# Tuning a minibinder to a sugar ABC transporter permease

The target is a sugar ABC transporter permease from Mycetohabitans endofungorum, or possibly one domain of it, and the starting design is a helical minibinder of 65 residues.

Target sequence: MLFHVSVALRDLVATRRALHAAFGAALGLNTVSIHNRNARAALQLQLAPHCVGDAMVVIMRSVPQAQFGMVCPSTRDRAH

Starting design: MSVEEEIELIRKKAEKSKEYEAYLIIAKALMRLYRENGGKSPEIERKFEEAIRYLRRKIEEQKAQ

Predicted complex (target, then binder):
Amino acid sequence: MLFHVSVALRDLVATRRALHAAFGAALGLNTVSIHNRNARAALQLQLAPHCVGDAMVVIMRSVPQAQFGMVCPSTRDRAH
Amino acid sequence: MSVEEEIELIRKKAEKSKEYEAYLIIAKALMRLYRENGGKSPEIERKFEEAIRYLRRKIEEQKAQ
């Protein structure tokens, strides 16, 4: 299962740390884009469907400024 | 942050972003975690139910547009 989260660039390290602490190797985490003008980073998370809600709670608690996006259904459409 | 404050944060962020489906997932997960940690307050349960009902309504409104 894939979903996107937008965080302030200053929060990127904290976001990655919180997610790895909570999920470790079960988490697929990629920085998809960095928007320097807005000082934001878009992250893509890959998790088992039953973990998605828990991951979102971890992010909300650790990075209150995070903005959640829609779940992205396919990585094949995003080749490269 | 208290559970009540977390519920309000969900509602506020959902309204701002209009990403109601994402915040419905968060609200349900938070309610489950509250219950799993021994939470039993009827008032907190009511606040969860109200938030979930609000989010479901907003999702249906988006589908109708």
């Amino acid at each position: 299962m894939l979903f996107h989260v937008s965080v302030a660039l200053r929060d990127l390290v904290a976001t990655r740390r919180a997610l790895h602490a909570a999920f470790g190797a079960a988490l697929g985490l990629n920085t998809v884009s960095i928007h320097n003008r807005n000082a934001r980073a878009a992250l893509q998370l890959q998790l088992a469907p039953h973990c998605v809600g828990d991951a979102m709670v971890v992010i909300m608690r650790s990075v209150p400024q995070a903005q959640f996006g829609m779940v992205c259904p396919s990585t094949r459409d995003r080749a490269h | 942050m208290s559970v009540e404050e977390e519920i309000e944060l969900i509602r506020k962020k959902a309204e701002k972003s209009k990403e109601y489906e994402a915040y419905l997932i968060i609200a349900k997960a938070l309610m489950r975690l509250y219950r799993e940690n021994g939470g039993k307050s009827p008032e907190i349960e009511r606040k969860f139910e109200e938030a979930i009902r609000y989010l479901r309504r907003k999702i249906e409104e988006q589908k109708a547009q």

All structures and binding effects described here are computed, and none has been measured.

The binder lays two helices against a target helix spanning Val52 to Arg61 and the loop and strand that follow it. From binder helix 1, Glu6, Leu9 and Ile10 meet target Met60, while Lys13 reaches the target loop. Binder helix 2 runs along target Gly53, Met56, Val57 and Phe68. Salt bridges join binder Glu6 to target Arg61 and binder Arg32 to target Asp54.

Each step makes one replacement in the template, meaning the best design so far.

## Step 1: p.Lys18Gly

Lys18, in a binder loop, has no lasting contact with the target. The variant's predicted affinity probably stays level with the template's, so the template is kept. Gly18 makes no lasting contact either, suggesting that this side chain contributes little. Binder Leu9 leaves target Met60 at no apparent cost.

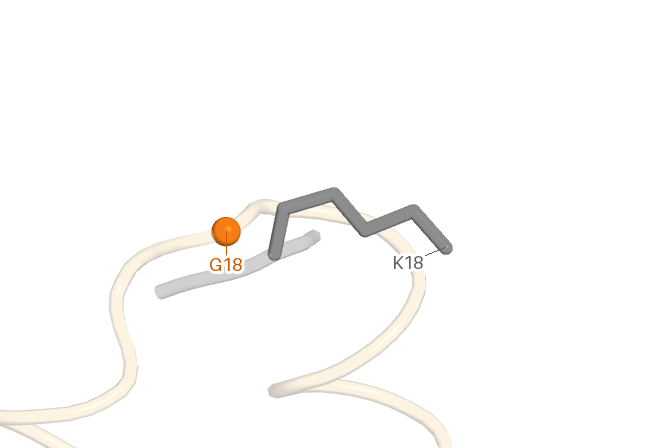
The p.Lys18Gly site, with the old side chain in gray and the new in orange; target residues, blue in close-ups, are too distant to appear. Only one of the repeated predictions is pictured each time, with dashes for its possible hydrogen bonds; the text counts only contacts that most of the models share.

## Step 2: p.Leu33Ala

Leu33, on binder helix 2, rests against target Val57. The variant looks like a far worse binder than the template in the prediction, and is dropped. No reliable bound arrangement emerges. Alanine is probably too short to cover this hydrophobic part of the target helix.

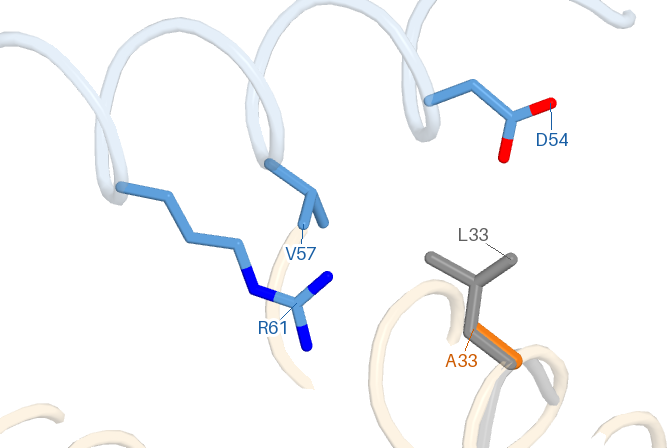
p.Leu33Ala, overlaid on the template's pose, with target Asp54, Val57 and Arg61.

## Step 3: p.Ala29Ile

Ala29, on binder helix 2, sits against target Gly53. For this variant, the interface is predicted to bind far worse, and alanine stays. The binder cannot be placed with confidence. Glycine lets a neighboring helix come very close, likely leaving no room for branched isoleucine.

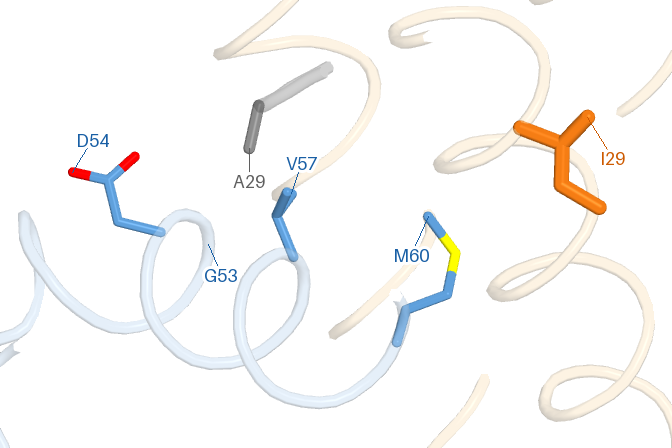
p.Ala29Ile, overlaid on the template's pose, with target Gly53, Asp54, Val57 and Met60.

## Step 4: p.Lys13Leu

Lys13, on binder helix 1, hydrogen-bonds to the backbone of target Pro64 and Ala66. Predicted affinity sinks far below the template's, and the replacement is discarded. The docking becomes uncertain, plausibly because leucine's side chain has no hydrogen-bond donor for the loop's carbonyls.

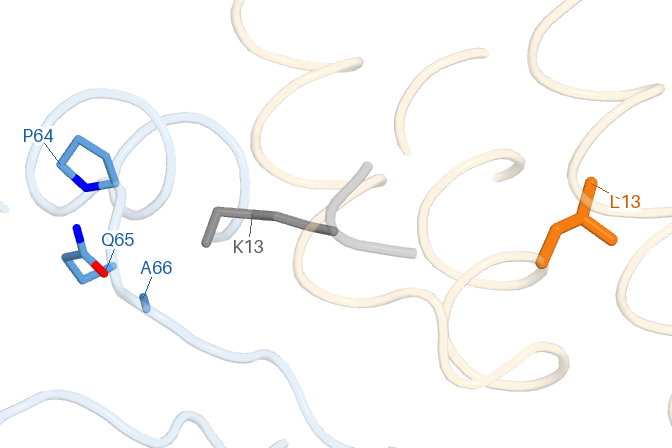
p.Lys13Leu, overlaid on the template's pose, with target Pro64, Gln65 and Ala66.

## Step 5: p.Leu33Trp

Binder Leu33, which covers target Val57, now becomes a large aromatic residue. The modelled variant looks like neither a better nor a worse binder, so leucine stays. Trp33 lies against target Arg61 instead, while binder Glu6 loses its packing on Arg61 and binder Leu9 its packing on target Met60. Given the alanine result, this position seems to need bulk but accept different shapes.

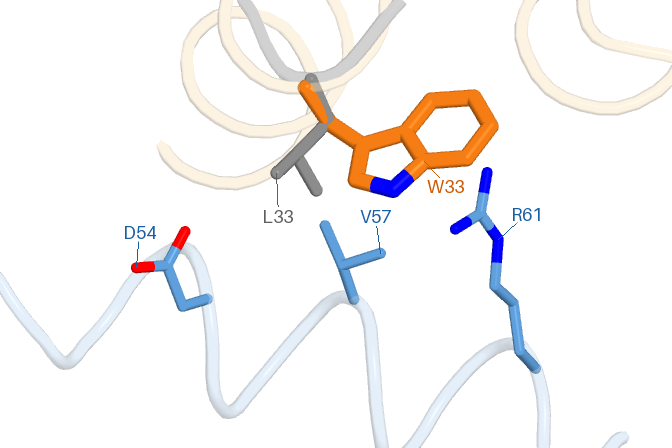
p.Leu33Trp with target Asp54, Val57 and Arg61.

## Step 6: p.Glu6Ser

Glu6, on binder helix 1, touches target Met60 and Arg61 and forms a salt bridge with the latter. The interface is predicted to bind worse, and the template stands. No dependable pose is found. Short, neutral serine presumably cannot replace the charge pairing.

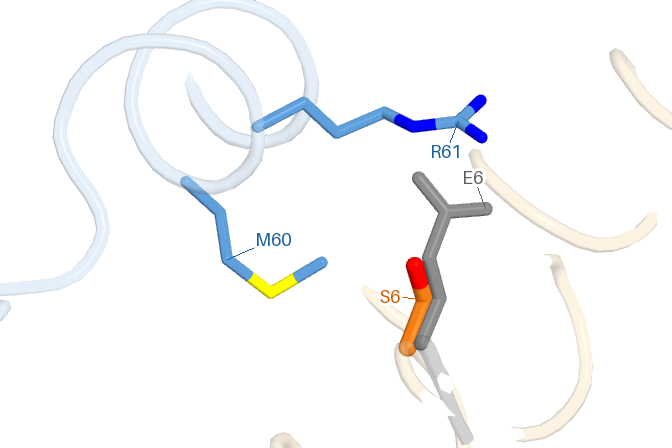
p.Glu6Ser with target Met60 and Arg61.

## Step 7: p.Ile25Asp

Ile25, on binder helix 2, leans on target Met56. The variant's computed affinity falls far below the template's, and it is set aside. Its position on the target is unresolved. Burying a carboxylate against methionine would cost water contacts without supplying a partner charge, which may explain the loss.

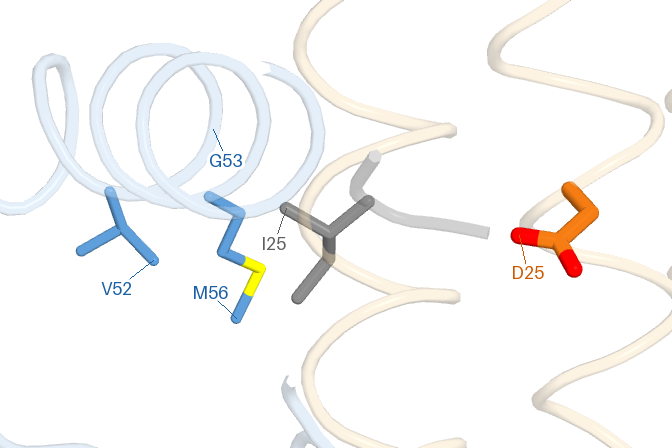
p.Ile25Asp, overlaid on the template's pose, with target Val52, Gly53 and Met56.

## Step 8: p.Glu19Arg

Glu19, in the binder loop, lies against Gly69 of the target strand. The variant looks like a better binder in the prediction and becomes the template. Arg19 only grazes target Phe68, Gly69 and Met70, and binder Lys13 loses its hydrogen bond to target Ala66. These contacts do not explain the gain.

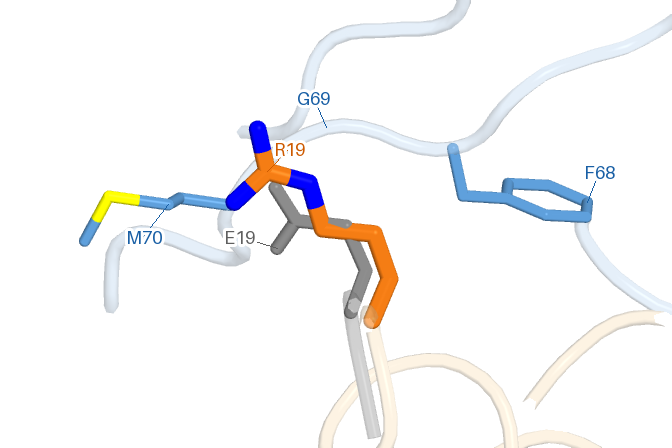
p.Glu19Arg with target Phe68, Gly69 and Met70.

## Step 9: p.Glu6Leu

In the template, now carrying Arg19, binder Glu6 keeps its salt bridge with target Arg61. With leucine there, the interface is expected to bind far worse, so glutamate remains. The model gives no trustworthy placement. As with serine, the charge is gone, and a hydrophobic side chain apparently cannot compensate.

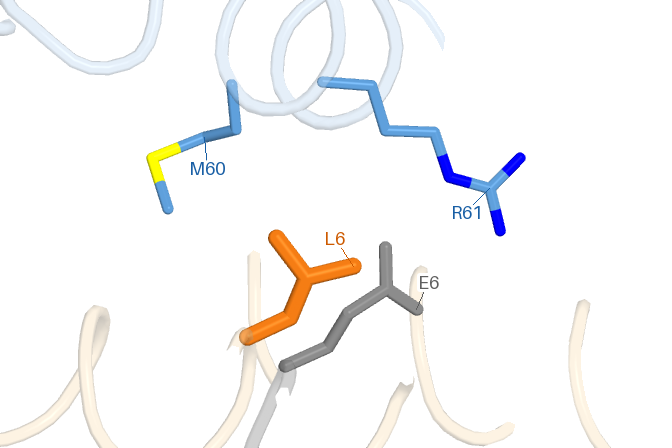
p.Glu6Leu with target Met60 and Arg61.

## Step 10: p.Ala29Gly

Binder Ala29 meets target Gly53 with just a methyl group, which this replacement removes. Predicted affinity slips below the template's, and alanine is retained. Gly29 merely brushes target Gly53, Asp54 and Val57, although binder Ile25 picks up target Val52. Alanine seems to fill a space too tight for isoleucine, and it also supports a helix better than glycine does.

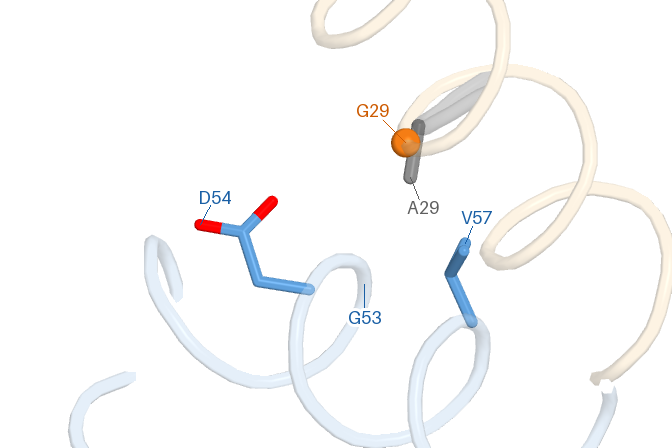
p.Ala29Gly with target Gly53, Asp54 and Val57.

## Step 11: p.Glu6Asp

Binder Glu6, the partner of target Arg61, is shortened by one carbon. In the prediction, the variant looks about as good a binder as the template, which is kept. Asp6 preserves the salt bridge, and binder Lys13 and Tyr23 gain contact with target Met60. Charge appears to matter more here than length.

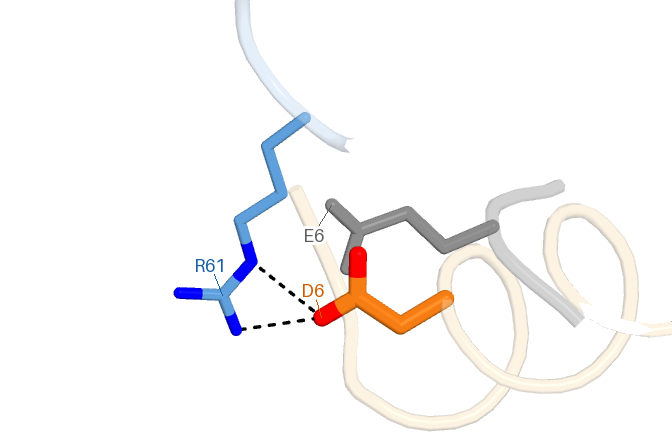
p.Glu6Asp with target Arg61.

## Step 12: p.Leu30Lys

Leu30, on binder helix 2, presses against target Val57. The interface is predicted to bind far worse, and the replacement is not carried forward. No convincing complex results, probably because lysine brings a positive charge onto a hydrophobic patch near target Arg61.

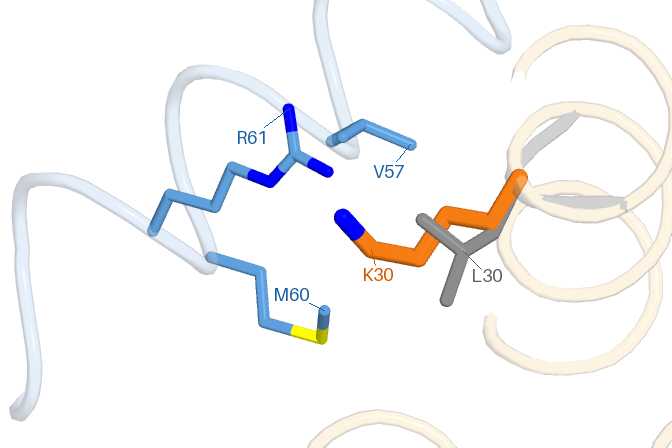
p.Leu30Lys, overlaid on the template's pose, with target Val57, Met60 and Arg61.

## Step 13: p.Ile26Gln

Ile26, on binder helix 2, nestles among target Met56, Met60 and Phe68. The variant's expected affinity drops far below the template's, so it is discarded. Its binding mode is uncertain. Glutamine's amide would likely find few hydrogen-bond partners among these nonpolar side chains.

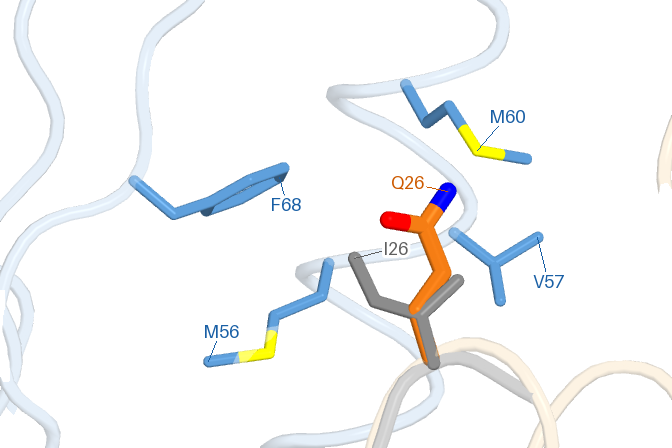
p.Ile26Gln, overlaid on the template's pose, with target Met56, Val57, Met60 and Phe68.

## Step 14: p.Ile25Phe

In this template, binder Ile25 touches target Met56 and Val71. The modelled variant looks like a worse binder, and isoleucine stays. Phe25 keeps target Val71 but trades Met56 for target Met1 and Val52. Binder Arg19 and Ala22 gain target Gly69 and Met56, respectively, while binder Leu9 and Ile10 both lose target Met60. The ring may suit this nonpolar site better than aspartate yet be bulky enough to shift the binder.

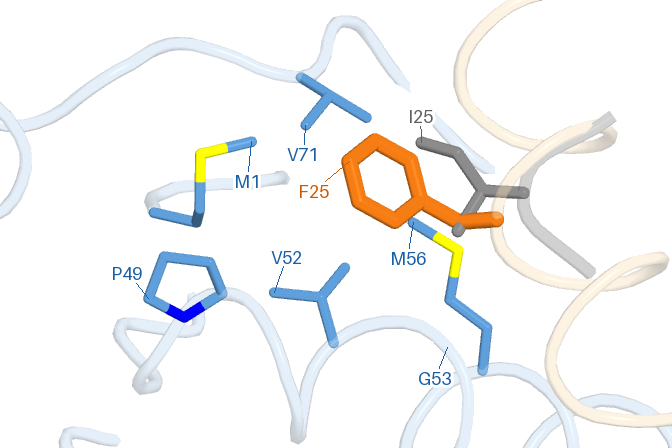
p.Ile25Phe with target Met1, Val52, Met56 and Val71.

## Step 15: p.Lys13Tyr

Binder Lys13 now holds the target loop through the backbone of Pro64 alone. With tyrosine, the interface is predicted to bind worse, and the template is unchanged. Tyr13 scarcely reaches target Pro64, and binder Leu9 leaves target Met60. Tyrosine can donate a hydrogen bond, but its rigid ring probably cannot aim the hydroxyl at this backbone.

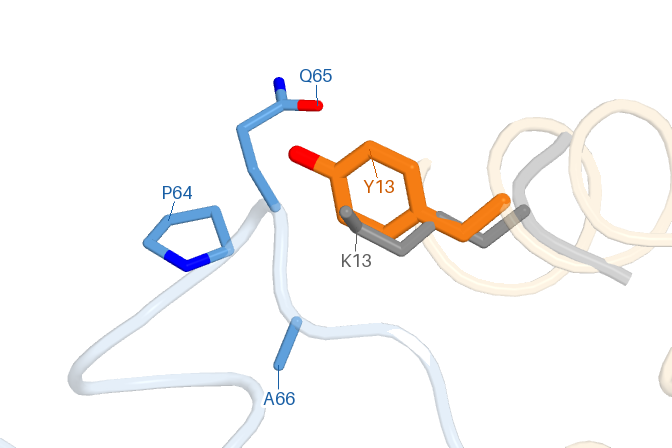
p.Lys13Tyr with target Pro64, Gln65 and Ala66.

## Step 16: p.Glu6Asn

Binder Glu6, paired with target Arg61, gives way to an amide. Computed affinity sinks below the template's, so glutamate is kept. Asn6 only skims target Met60 and Arg61, though binder Tyr23 gains contact with Met60. Asparagine is nearly the same shape as the tolerated aspartate, which points to the missing negative charge as the cause.

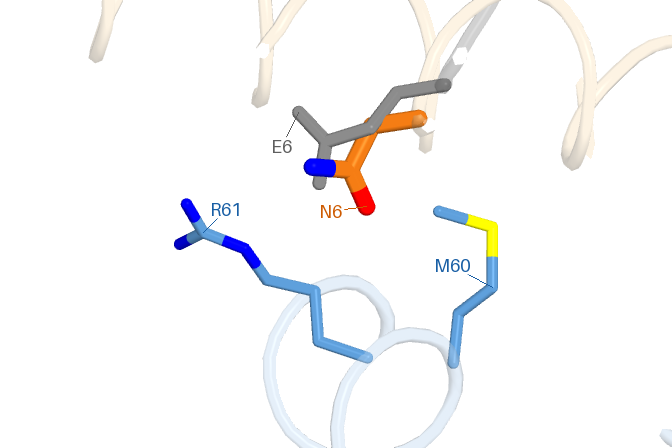
p.Glu6Asn with target Met60 and Arg61.

## Step 17: p.Ile26Ala

Binder Ile26, in contact with target Met56, Met60 and Phe68, is trimmed to a methyl group. The variant looks like a better binder in the prediction and becomes the template. Ala26 still touches target Met56 and Phe68, but neither it nor binder Leu9 packs against target Met60.

Elsewhere, binder Lys13 regains its bond to target Ala66, binder Arg19 settles on target Gly69, and binder Tyr23 hydrogen-bonds to the backbone of target Phe68. A smaller side chain may let the binder seat closer to the loop and strand, while staying nonpolar, unlike glutamine.

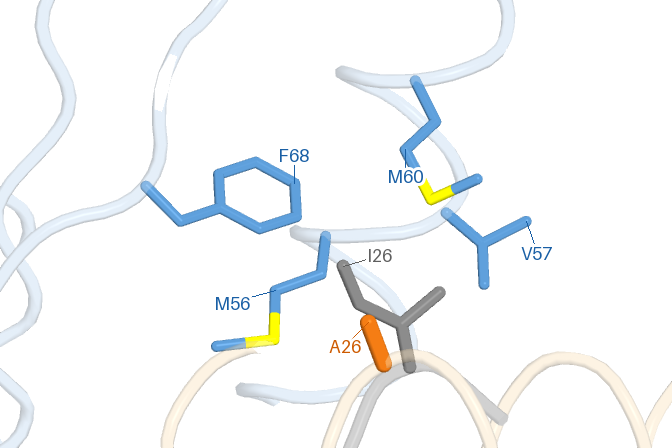
p.Ile26Ala with target Met56, Val57, Met60 and Phe68.

## Step 18: p.Lys13Gln

With Arg19 and Ala26 in place, binder Lys13 hydrogen-bonds to the backbone of target Pro64 and Ala66. For the glutamine variant, the interface is predicted to bind better, and the replacement is adopted. Gln13 keeps the bond to Ala66, while binder Met1 and Leu9 come to rest on target Pro64. Glutamine offers a flexible donor, which leucine and tyrosine lack, and being shorter than lysine and uncharged, it may let helix 1 approach the loop.

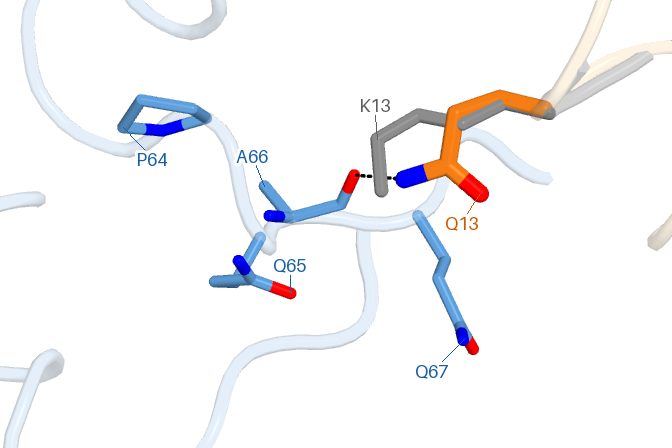
p.Lys13Gln with target Pro64, Gln65, Ala66 and Gln67.

## The resulting design

The best design carries p.Lys13Gln, p.Glu19Arg and p.Ile26Ala. It is predicted to bind far better than the starting design, with a confidently modelled interface.

Final sequence: MSVEEEIELIRKQAEKSKRYEAYLIAAKALMRLYRENGGKSPEIERKFEEAIRYLRRKIEEQKAQ

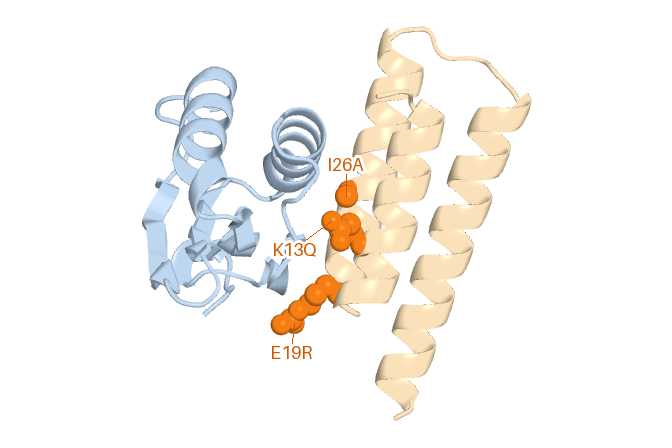
The final complex, with the target in pale blue, the binder in pale orange and the side chains that differ from the start as orange spheres.

## What this target wants from a binder

The predictions favor a nonpolar face on binder helix 2, sized to the target's surface. That means isoleucine at 25 against target Met56 and Val71, alanine at 26 against Met56 and Phe68, and alanine at 29 opposite Gly53. Over target Val57, they favor leucine at binder position 30 and a substantial side chain at 33, where tryptophan does about as well as leucine.

Around this face, they favor an acid at binder position 6 for target Arg61 and a flexible hydrogen-bond donor at 13, preferably glutamine, for the target loop's backbone. Arginine is preferred to glutamate at 19, for unclear reasons. Binder Ile10, Tyr23 and Arg32 also engage target Met60, Phe68 and Asp54, respectively, but their importance is untested.

The predictions argue against charged or polar side chains at binder positions 25, 26 and 30, a neutral residue at 6, and leucine or tyrosine at 13. They also disfavor a poor fit in size: phenylalanine at 25, isoleucine or glycine at 29, and alanine at 33.